A nanobody against bacteriohemerythrin

The target, bacteriohemerythrin from a Betaproteobacteria bacterium: MDWIAWDDTLDTGHAGMDADHKELAELFNLLRDAVERGAGKAACAQVLDDIIRRAQTHFELEQRLMTQHRYPKAEQHAAEHAMLIGQALDYREGFDMDSATARSALMRFPEVWLAFHILFSDKELAAFLARTRDTPGEQ

The starting nanobody: EVQLVESGGGQVETGGSLRLSCQASGSTFPFQSDAWFRQRPGKEREFVATINLGGTFITYGSSVKGRFTISRDNAKSTVYLQMNSLKPEDTAVYYCYAMDFFEPSWGQGTQVTVSS

Computed backbone of the complex, before any changes:
């Protein structure tokens, strides 16, 4: 069973984004631990709610950064945020722990949902922000 | 892979309305989010609207908010964009977009032309 573990592969190089990503990864690990110890559906759903809320707050940070620095792909990146939150809300609405299949899906959802966003979209944003900060007169 | 086919584009006068449709085939995944983007002449693609599978989370681009409405009919695997109060600056190729766990799919686009 693969779980989200923080490692250098997920670091973007932007301190604020990396801090938020680590906090989200910790919440996913908390969900995994609750499922493994047999916590009830309500307790696990509460952790999932915390994950969604924290992701919304994190995406708001990124959207502010993109606006402030005039990121060229800001609209596409923000649309991705909205689509990811929509997926999480659909998952939360249909949330089920009654079968091994449902529990297995729960274990894989965070890895696909968060890590790919970090790997393909957030790293690109972080690289852009680093270039903007390091360019003279463009702080 | 999801295939997306847009329809409903065409020419309309300023102030008019059009309804775009995006029909998906091969879309059986339970968490697909859908969106409309557009590309105006000489511009980058820009976000228009998104809707989740459940229809409970909808977001609009600022330039279309209040004038456009996204909706879906899951029995038909179709997403709609109702465009009202159209302006010449809404002239663009409109693209349907779907994302299923970061597997993106784009339609081929449908032209909308709004004449003065």

The site was largely helical. The binder's CDR2 hydrogen-bonded to target Asp90, several binder side chains surrounded target Met83, and CDR3 reached target Phe109, Val112 and Phe116. All structures and binding changes here were computed, and none was measured.

Numbering is sequential along each chain, following no antibody scheme. Mutated residues belong to the binder and their contact partners to the target. Each variant was compared with the template, the best design so far.

1. Asn52 to Met, Leu53 to Lys and Asp100 to Arg came first. Asn52 had hydrogen-bonded to Gly86 and Asp90, the Leu53 backbone had bonded to Asp90, and Asp100 had grazed Gln87. The mutations left the predicted hold much looser, with no reliable pose. Methionine could not reproduce asparagine's hydrogen bonds, one possible cause.

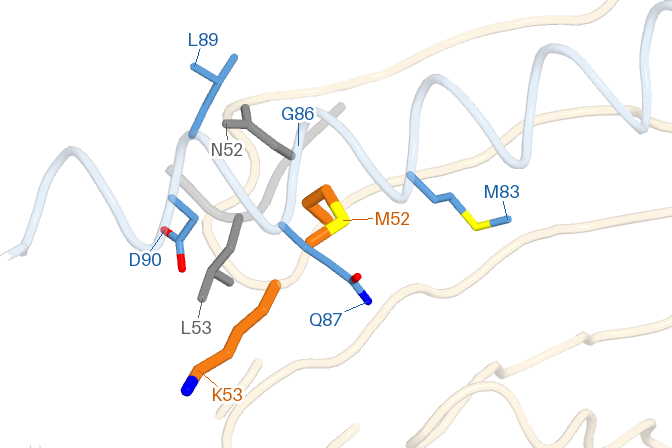
Asn52 to Met and Leu53 to Lys near Gly86 and Asp90, with old side chains gray, new ones orange and target residues blue. In every panel, a dashed line is a polar contact in that particular model; the text follows the consensus of the predictions, so the two can differ.

2. Asn52 and Leu53 each went to His, and Phe102, which lay against Glu80, Leu84, Phe116 and His117, went to Thr. So changed, the binder was expected to bind far worse. Its placement was uncertain, perhaps because two separate contact patches were disturbed.

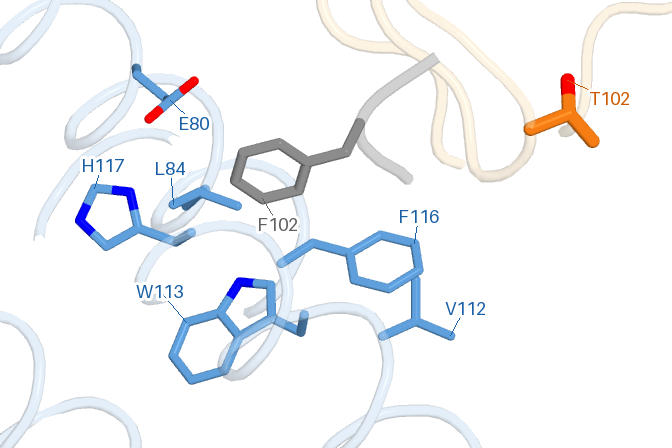
Phe102 to Thr, overlaid on the template's pose, near Leu84 and Phe116.

3. Ser33 to Val, Gly54 to Phe and Phe101 to Ala were combined. Ser33 had bonded to the Met83 backbone, Gly54 had bonded to Asp90, and Phe101 had touched Phe109 and Val112. The modelled effect was a tighter hold, and this became the template. In a shifted pose, Val33 met Met83 and Gln87, while Ala101 made little contact. Phe54 kept the backbone bond and covered Asp90, Glu93 and Gly94, where the lack of a side chain plausibly suited a flat ring.

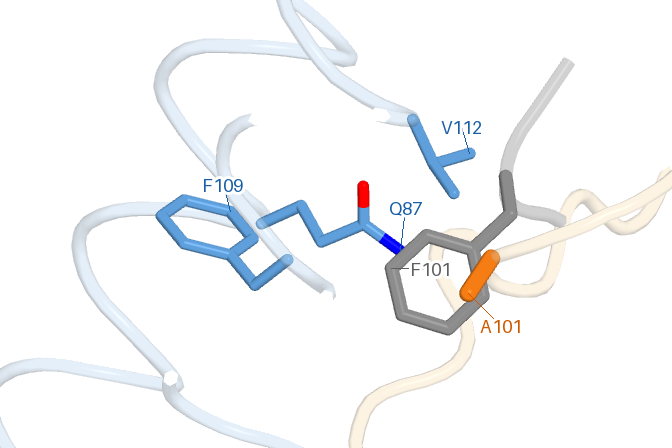
Phe101 to Ala near Phe109 and Val112.

4. Gln32 to Arg and Val33 to Leu replaced residues that grazed Asp90 and touched Met83 and Gln87, respectively. Predicted affinity went down. Arg32 found no steady partner, Leu33 gained none, and binder Phe31 lost its backbone bond to Gln87. The larger leucine may have crowded the helix.

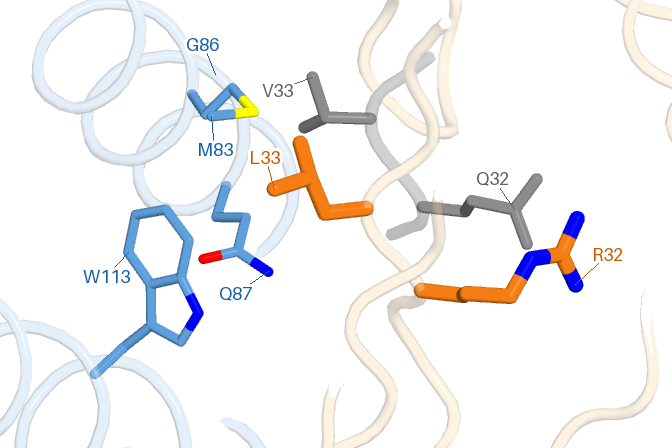
Val33 to Leu and Gln32 to Arg near Met83 and Gln87.

5. Asn52 to His was joined by Tyr97 to Val and Phe102 to Trp. Tyr97 had rested on Met83, and Phe102 now on Arg108 and Val112. The computed grip loosened greatly, and no credible pose emerged. Disrupting Asn52's bonds to Gly86 and Asp90 was again a suspect.

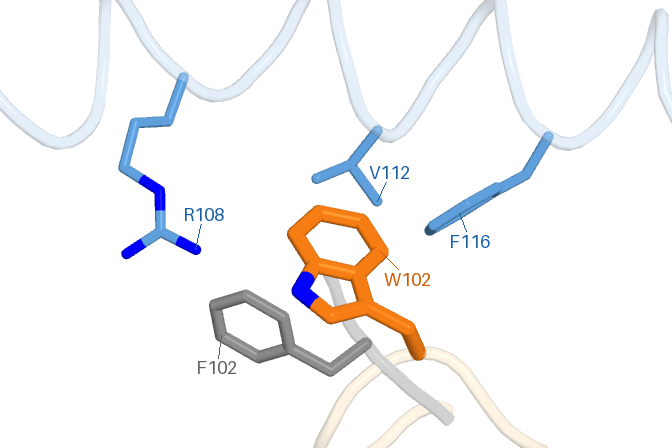
Phe102 to Trp, overlaid on the template's pose, near Arg108 and Val112.

6. Gln32 to Lys, Phe57 to Ile and Tyr97 to Asp altered a light contact with Asp90, packing on Ala82, Ile85, Gly86 and Leu89, and packing on Met83, respectively. The binder was predicted to bind far worse. Lys32 and Ile57 kept their predecessors' partners, but Asp97 left Met83, suggesting that a carboxylate suited this nonpolar spot poorly.

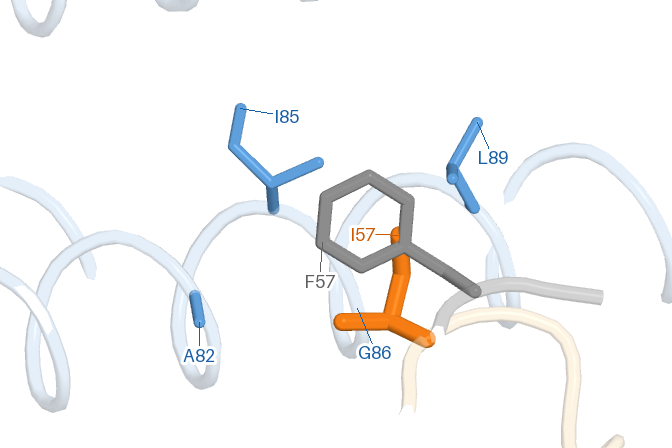
Phe57 to Ile near Ala82, Ile85 and Leu89.

7. Val33 to Trp, Phe54 to Tyr and Phe102 to Asp changed the residues facing Met83, Asp90 and Arg108, respectively. The modelled result was a much weaker hold, without a dependable pose. Tryptophan may have been too bulky for valine's place.

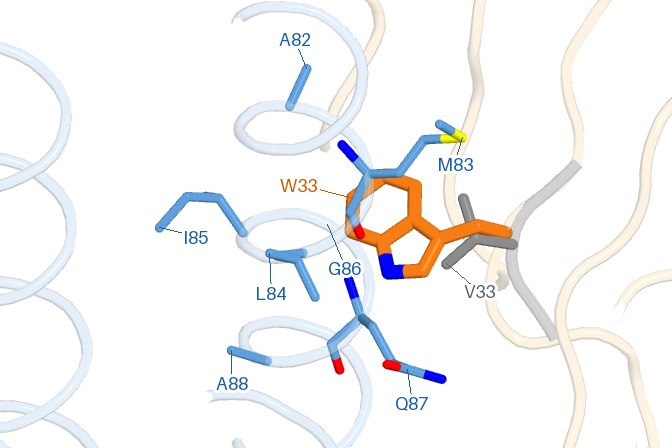
Val33 to Trp, overlaid on the template's pose, near Met83 and Gln87.

8. Phe29 to Val was paired with Leu53 to Phe. Phe29 had no steady partner, and Leu53 offered only its backbone bond to Asp90. Predicted affinity went up, and both mutations were carried forward. Phe53 added packing on Asp90, and Val29 brushed Thr101. Binder Pro30 gained a backbone bond to Tyr91, though binder Phe31 and Asn52 lost bonds to Gln87 and Gly86. Both loops may have settled more closely overall.

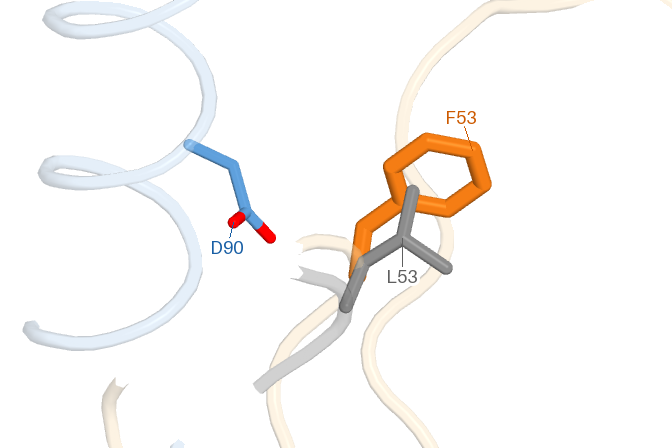
Leu53 to Phe beside Asp90.

9. Phe53 to Leu removed the ring on Asp90, and Met99 to Leu replaced a residue lying on Met83 and Gln87. Together they loosened the predicted hold. Leu53 kept only its backbone bond, Leu99 skimmed Leu84 and Gln87, and binder Pro30 and Asp100 lost bonds to Tyr91 and Gln87. Reduced contact across the loops was a likely cause.

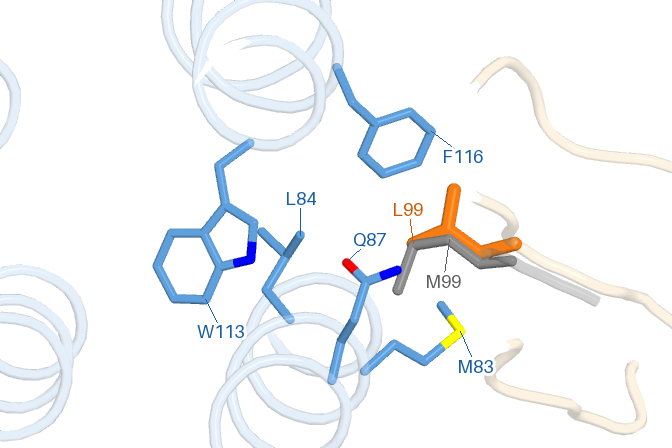
Met99 to Leu near Met83, Leu84 and Gln87.

10. Asn52 to Lys and Phe53 to Arg replaced two partners of Asp90, while Met99 to Trp enlarged a partner of Met83 and Gln87. Binding was expected to be far worse, and the pose was unresolved. Positive charge near the aspartate apparently could not make up for the altered fit.

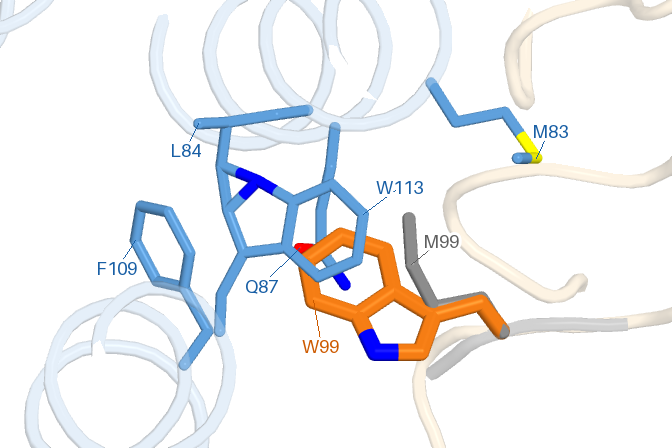
Met99 to Trp, overlaid on the template's pose, near Met83 and Gln87.

11. Phe31 to Val and Phe54 to Leu removed two rings that both touched Asp90 and Gly94. The computed effect was a looser hold. Neither replacement reached Gly94, and binder Pro30 lost its contacts, although Val31 bonded to Gln87. Branched side chains probably covered this flat patch less well.

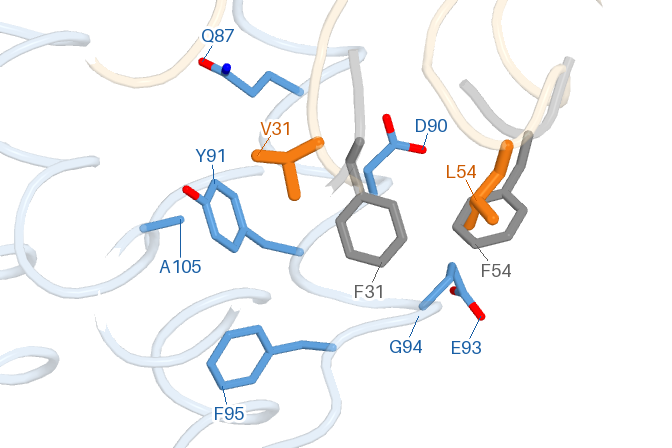
Phe31 to Val and Phe54 to Leu near Asp90, Tyr91 and Gly94.

12. Phe54 to Trp and Ala101 to Tyr enlarged residues that touched Asp90, Glu93 and Gly94, and Ala105 and Phe109, respectively. Predicted affinity fell. Trp54 traded Gly94 for Met97, Tyr101 reached Tyr91 and Arg108, and binder Pro30 lost its Tyr91 bond. The added bulk may have displaced CDR1.

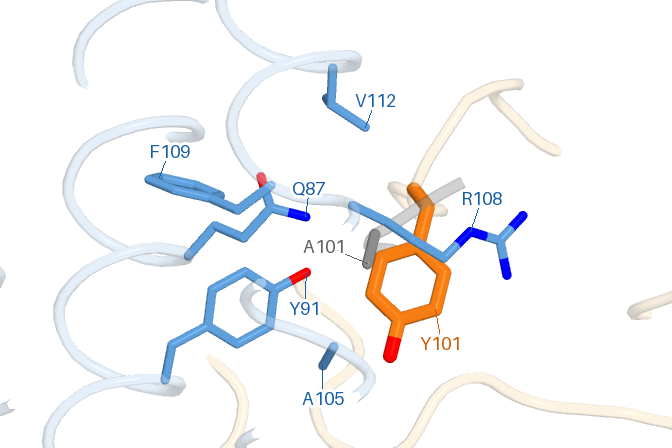
Ala101 to Tyr near Tyr91, Ala105 and Arg108.

13. Asn52 to Arg, Thr59 to Asn and Pro104 to Leu changed contacts with Asp90, Ala82 and, marginally, Phe116. They left the modelled hold far looser and the pose in doubt. Every Asn52 replacement had ended this way, suggesting a need for its short amide, though none was tested alone.

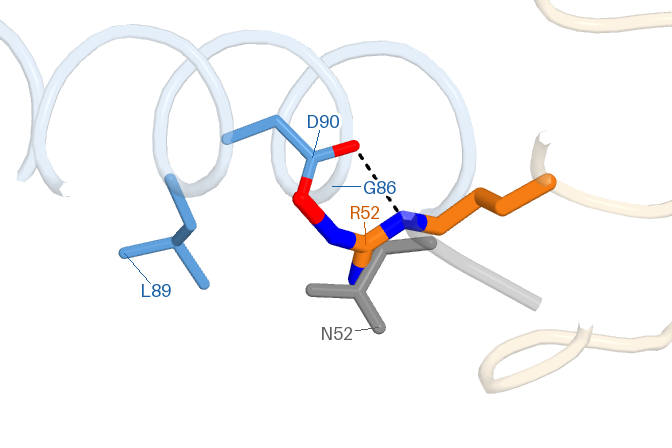
Asn52 to Arg near Gly86 and Asp90.

14. Phe57 to Leu, Met99 to Leu and Glu103 to Gly were combined. Phe57 had covered Ala82, Ile85, Gly86 and Leu89, Met99 had touched Met83 and Gln87, and Glu103 had no steady partner. The binder was predicted to bind better and became the template. Leu57 gave up Gly86, Leu99 kept both partners, Gly103 brushed Val112 and Phe116, and binder Val29 reached Ala105. Glycine may have relaxed CDR3, accommodating Leu99 better than in variant 9.

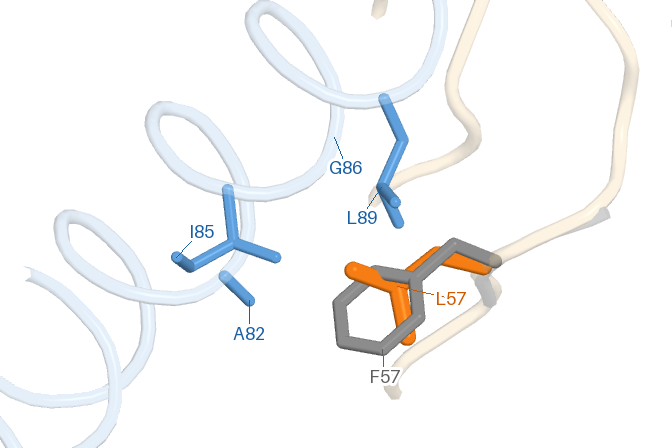
Phe57 to Leu near Ala82, Ile85 and Leu89.

15. Phe31 to Leu, Leu99 to His and Asp100 to Tyr replaced a ring on Asp90, Tyr91 and Gly94, packing on Met83 and Gln87, and a backbone bond to Gln87. The computed hold was looser. Leu31 exchanged Gly94 for Leu106, His99 turned to Trp113, and the bonds from binder positions 30 and 100 disappeared. These losses probably outweighed gains in CDR2.

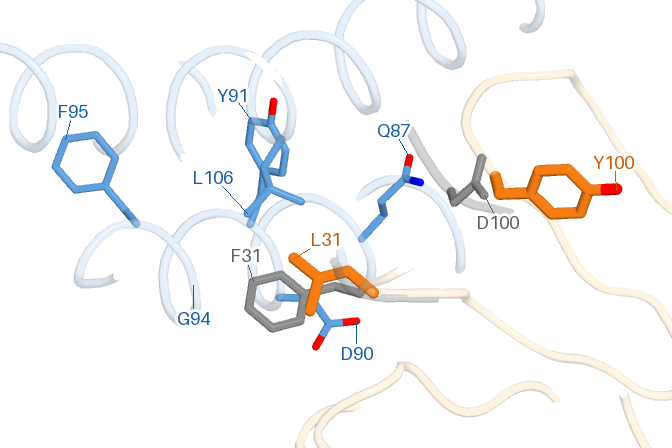
Phe31 to Leu and Asp100 to Tyr near Gln87 and Tyr91.

16. Pro30 to Tyr accompanied Phe53 to Val. Pro30 had bonded to Tyr91 and touched Ala102 and Ala105, and Phe53 had covered Asp90. Predicted affinity dropped. Tyr30 touched more residues but lacked the bond, and Val53 kept only its backbone link. Proline's rigidity may have positioned CDR1.

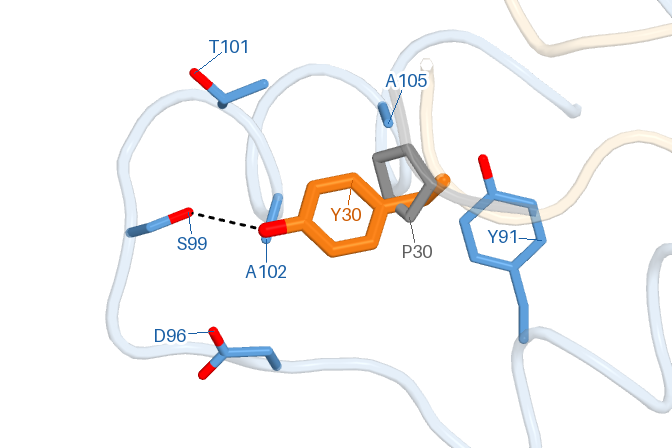
Pro30 to Tyr near Tyr91, Ala102 and Ala105.

17. Leu99 to Ile, Ala101 to Trp and Pro104 to Ala altered contacts with Met83 and Gln87, Ala105 and Phe109, and Phe116, respectively. They weakened the modelled grip. Trp101 gained Ser104 and Arg108, but Ile99 lost Gln87, Ala104 lost Phe116, and binder Pro30 lost its bond. Bulk at 101 again seemed to unsettle CDR1.

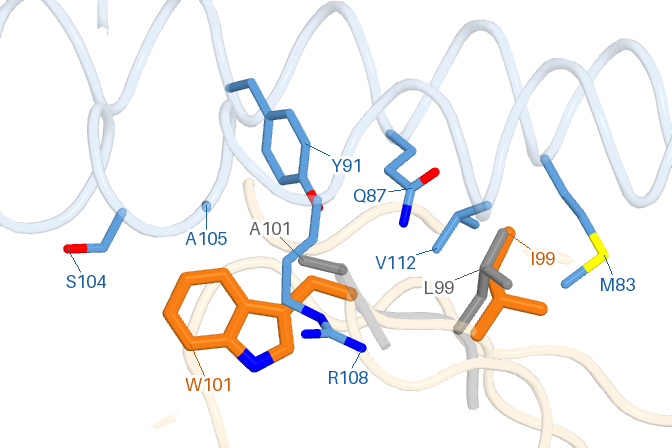
Ala101 to Trp and Leu99 to Ile near Gln87, Ala105 and Arg108.

18. Thr28 to Ser and Thr50 to Gln replaced residues that grazed Thr101 and touched Met83, respectively. The binder was expected to bind about equally well, and the template stood. Gln50 added Ala82 while binder Leu57 lost Leu89, possibly an even trade.

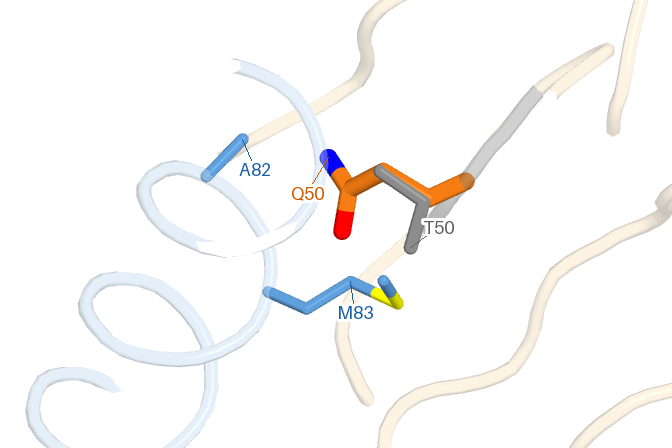
Thr50 to Gln near Ala82 and Met83.

The best design was variant 14, which also carried the mutations of variants 3 and 8 and was predicted to bind far better than the start: EVQLVESGGGQVETGGSLRLSCQASGSTVPFQVDAWFRQRPGKEREFVATINFFGTLITYGSSVKGRFTISRDNAKSTVYLQMNSLKPEDTAVYYCYALDAFGPSWGQGTQVTVSS

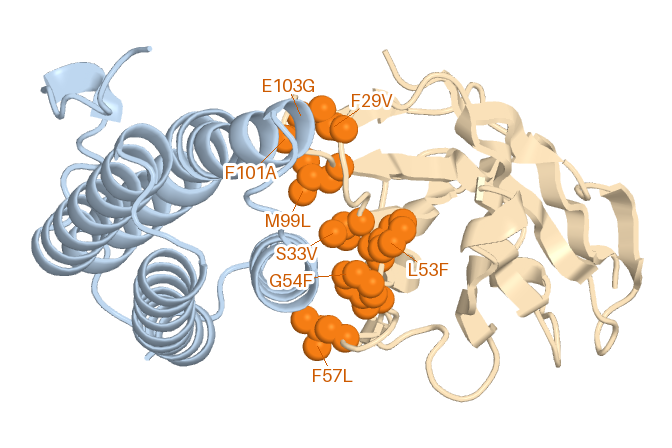
The final complex, with the target pale blue, the binder pale orange and side chains differing from the start as orange spheres.

Since mutations came in groups, individual preferences remained inferences. Around target Asp90 and Gly94, the predictions favored binder Asn52 for hydrogen bonding and phenylalanines at 31, 53 and 54 for cover. Target Met83 and Gln87 suited binder Val33, Tyr97 and Leu99, with a backbone bond from Asp100. Binder Leu57 served the nonpolar patch at target Ile85 and Leu89, while binder Pro30 and a small Ala101 suited the region of target Tyr91 and Ala105. The predictions disfavored replacing Asn52, enlarging binder positions 33 or 101, placing charge at 97, and gaining contacts at the cost of Pro30's backbone bond.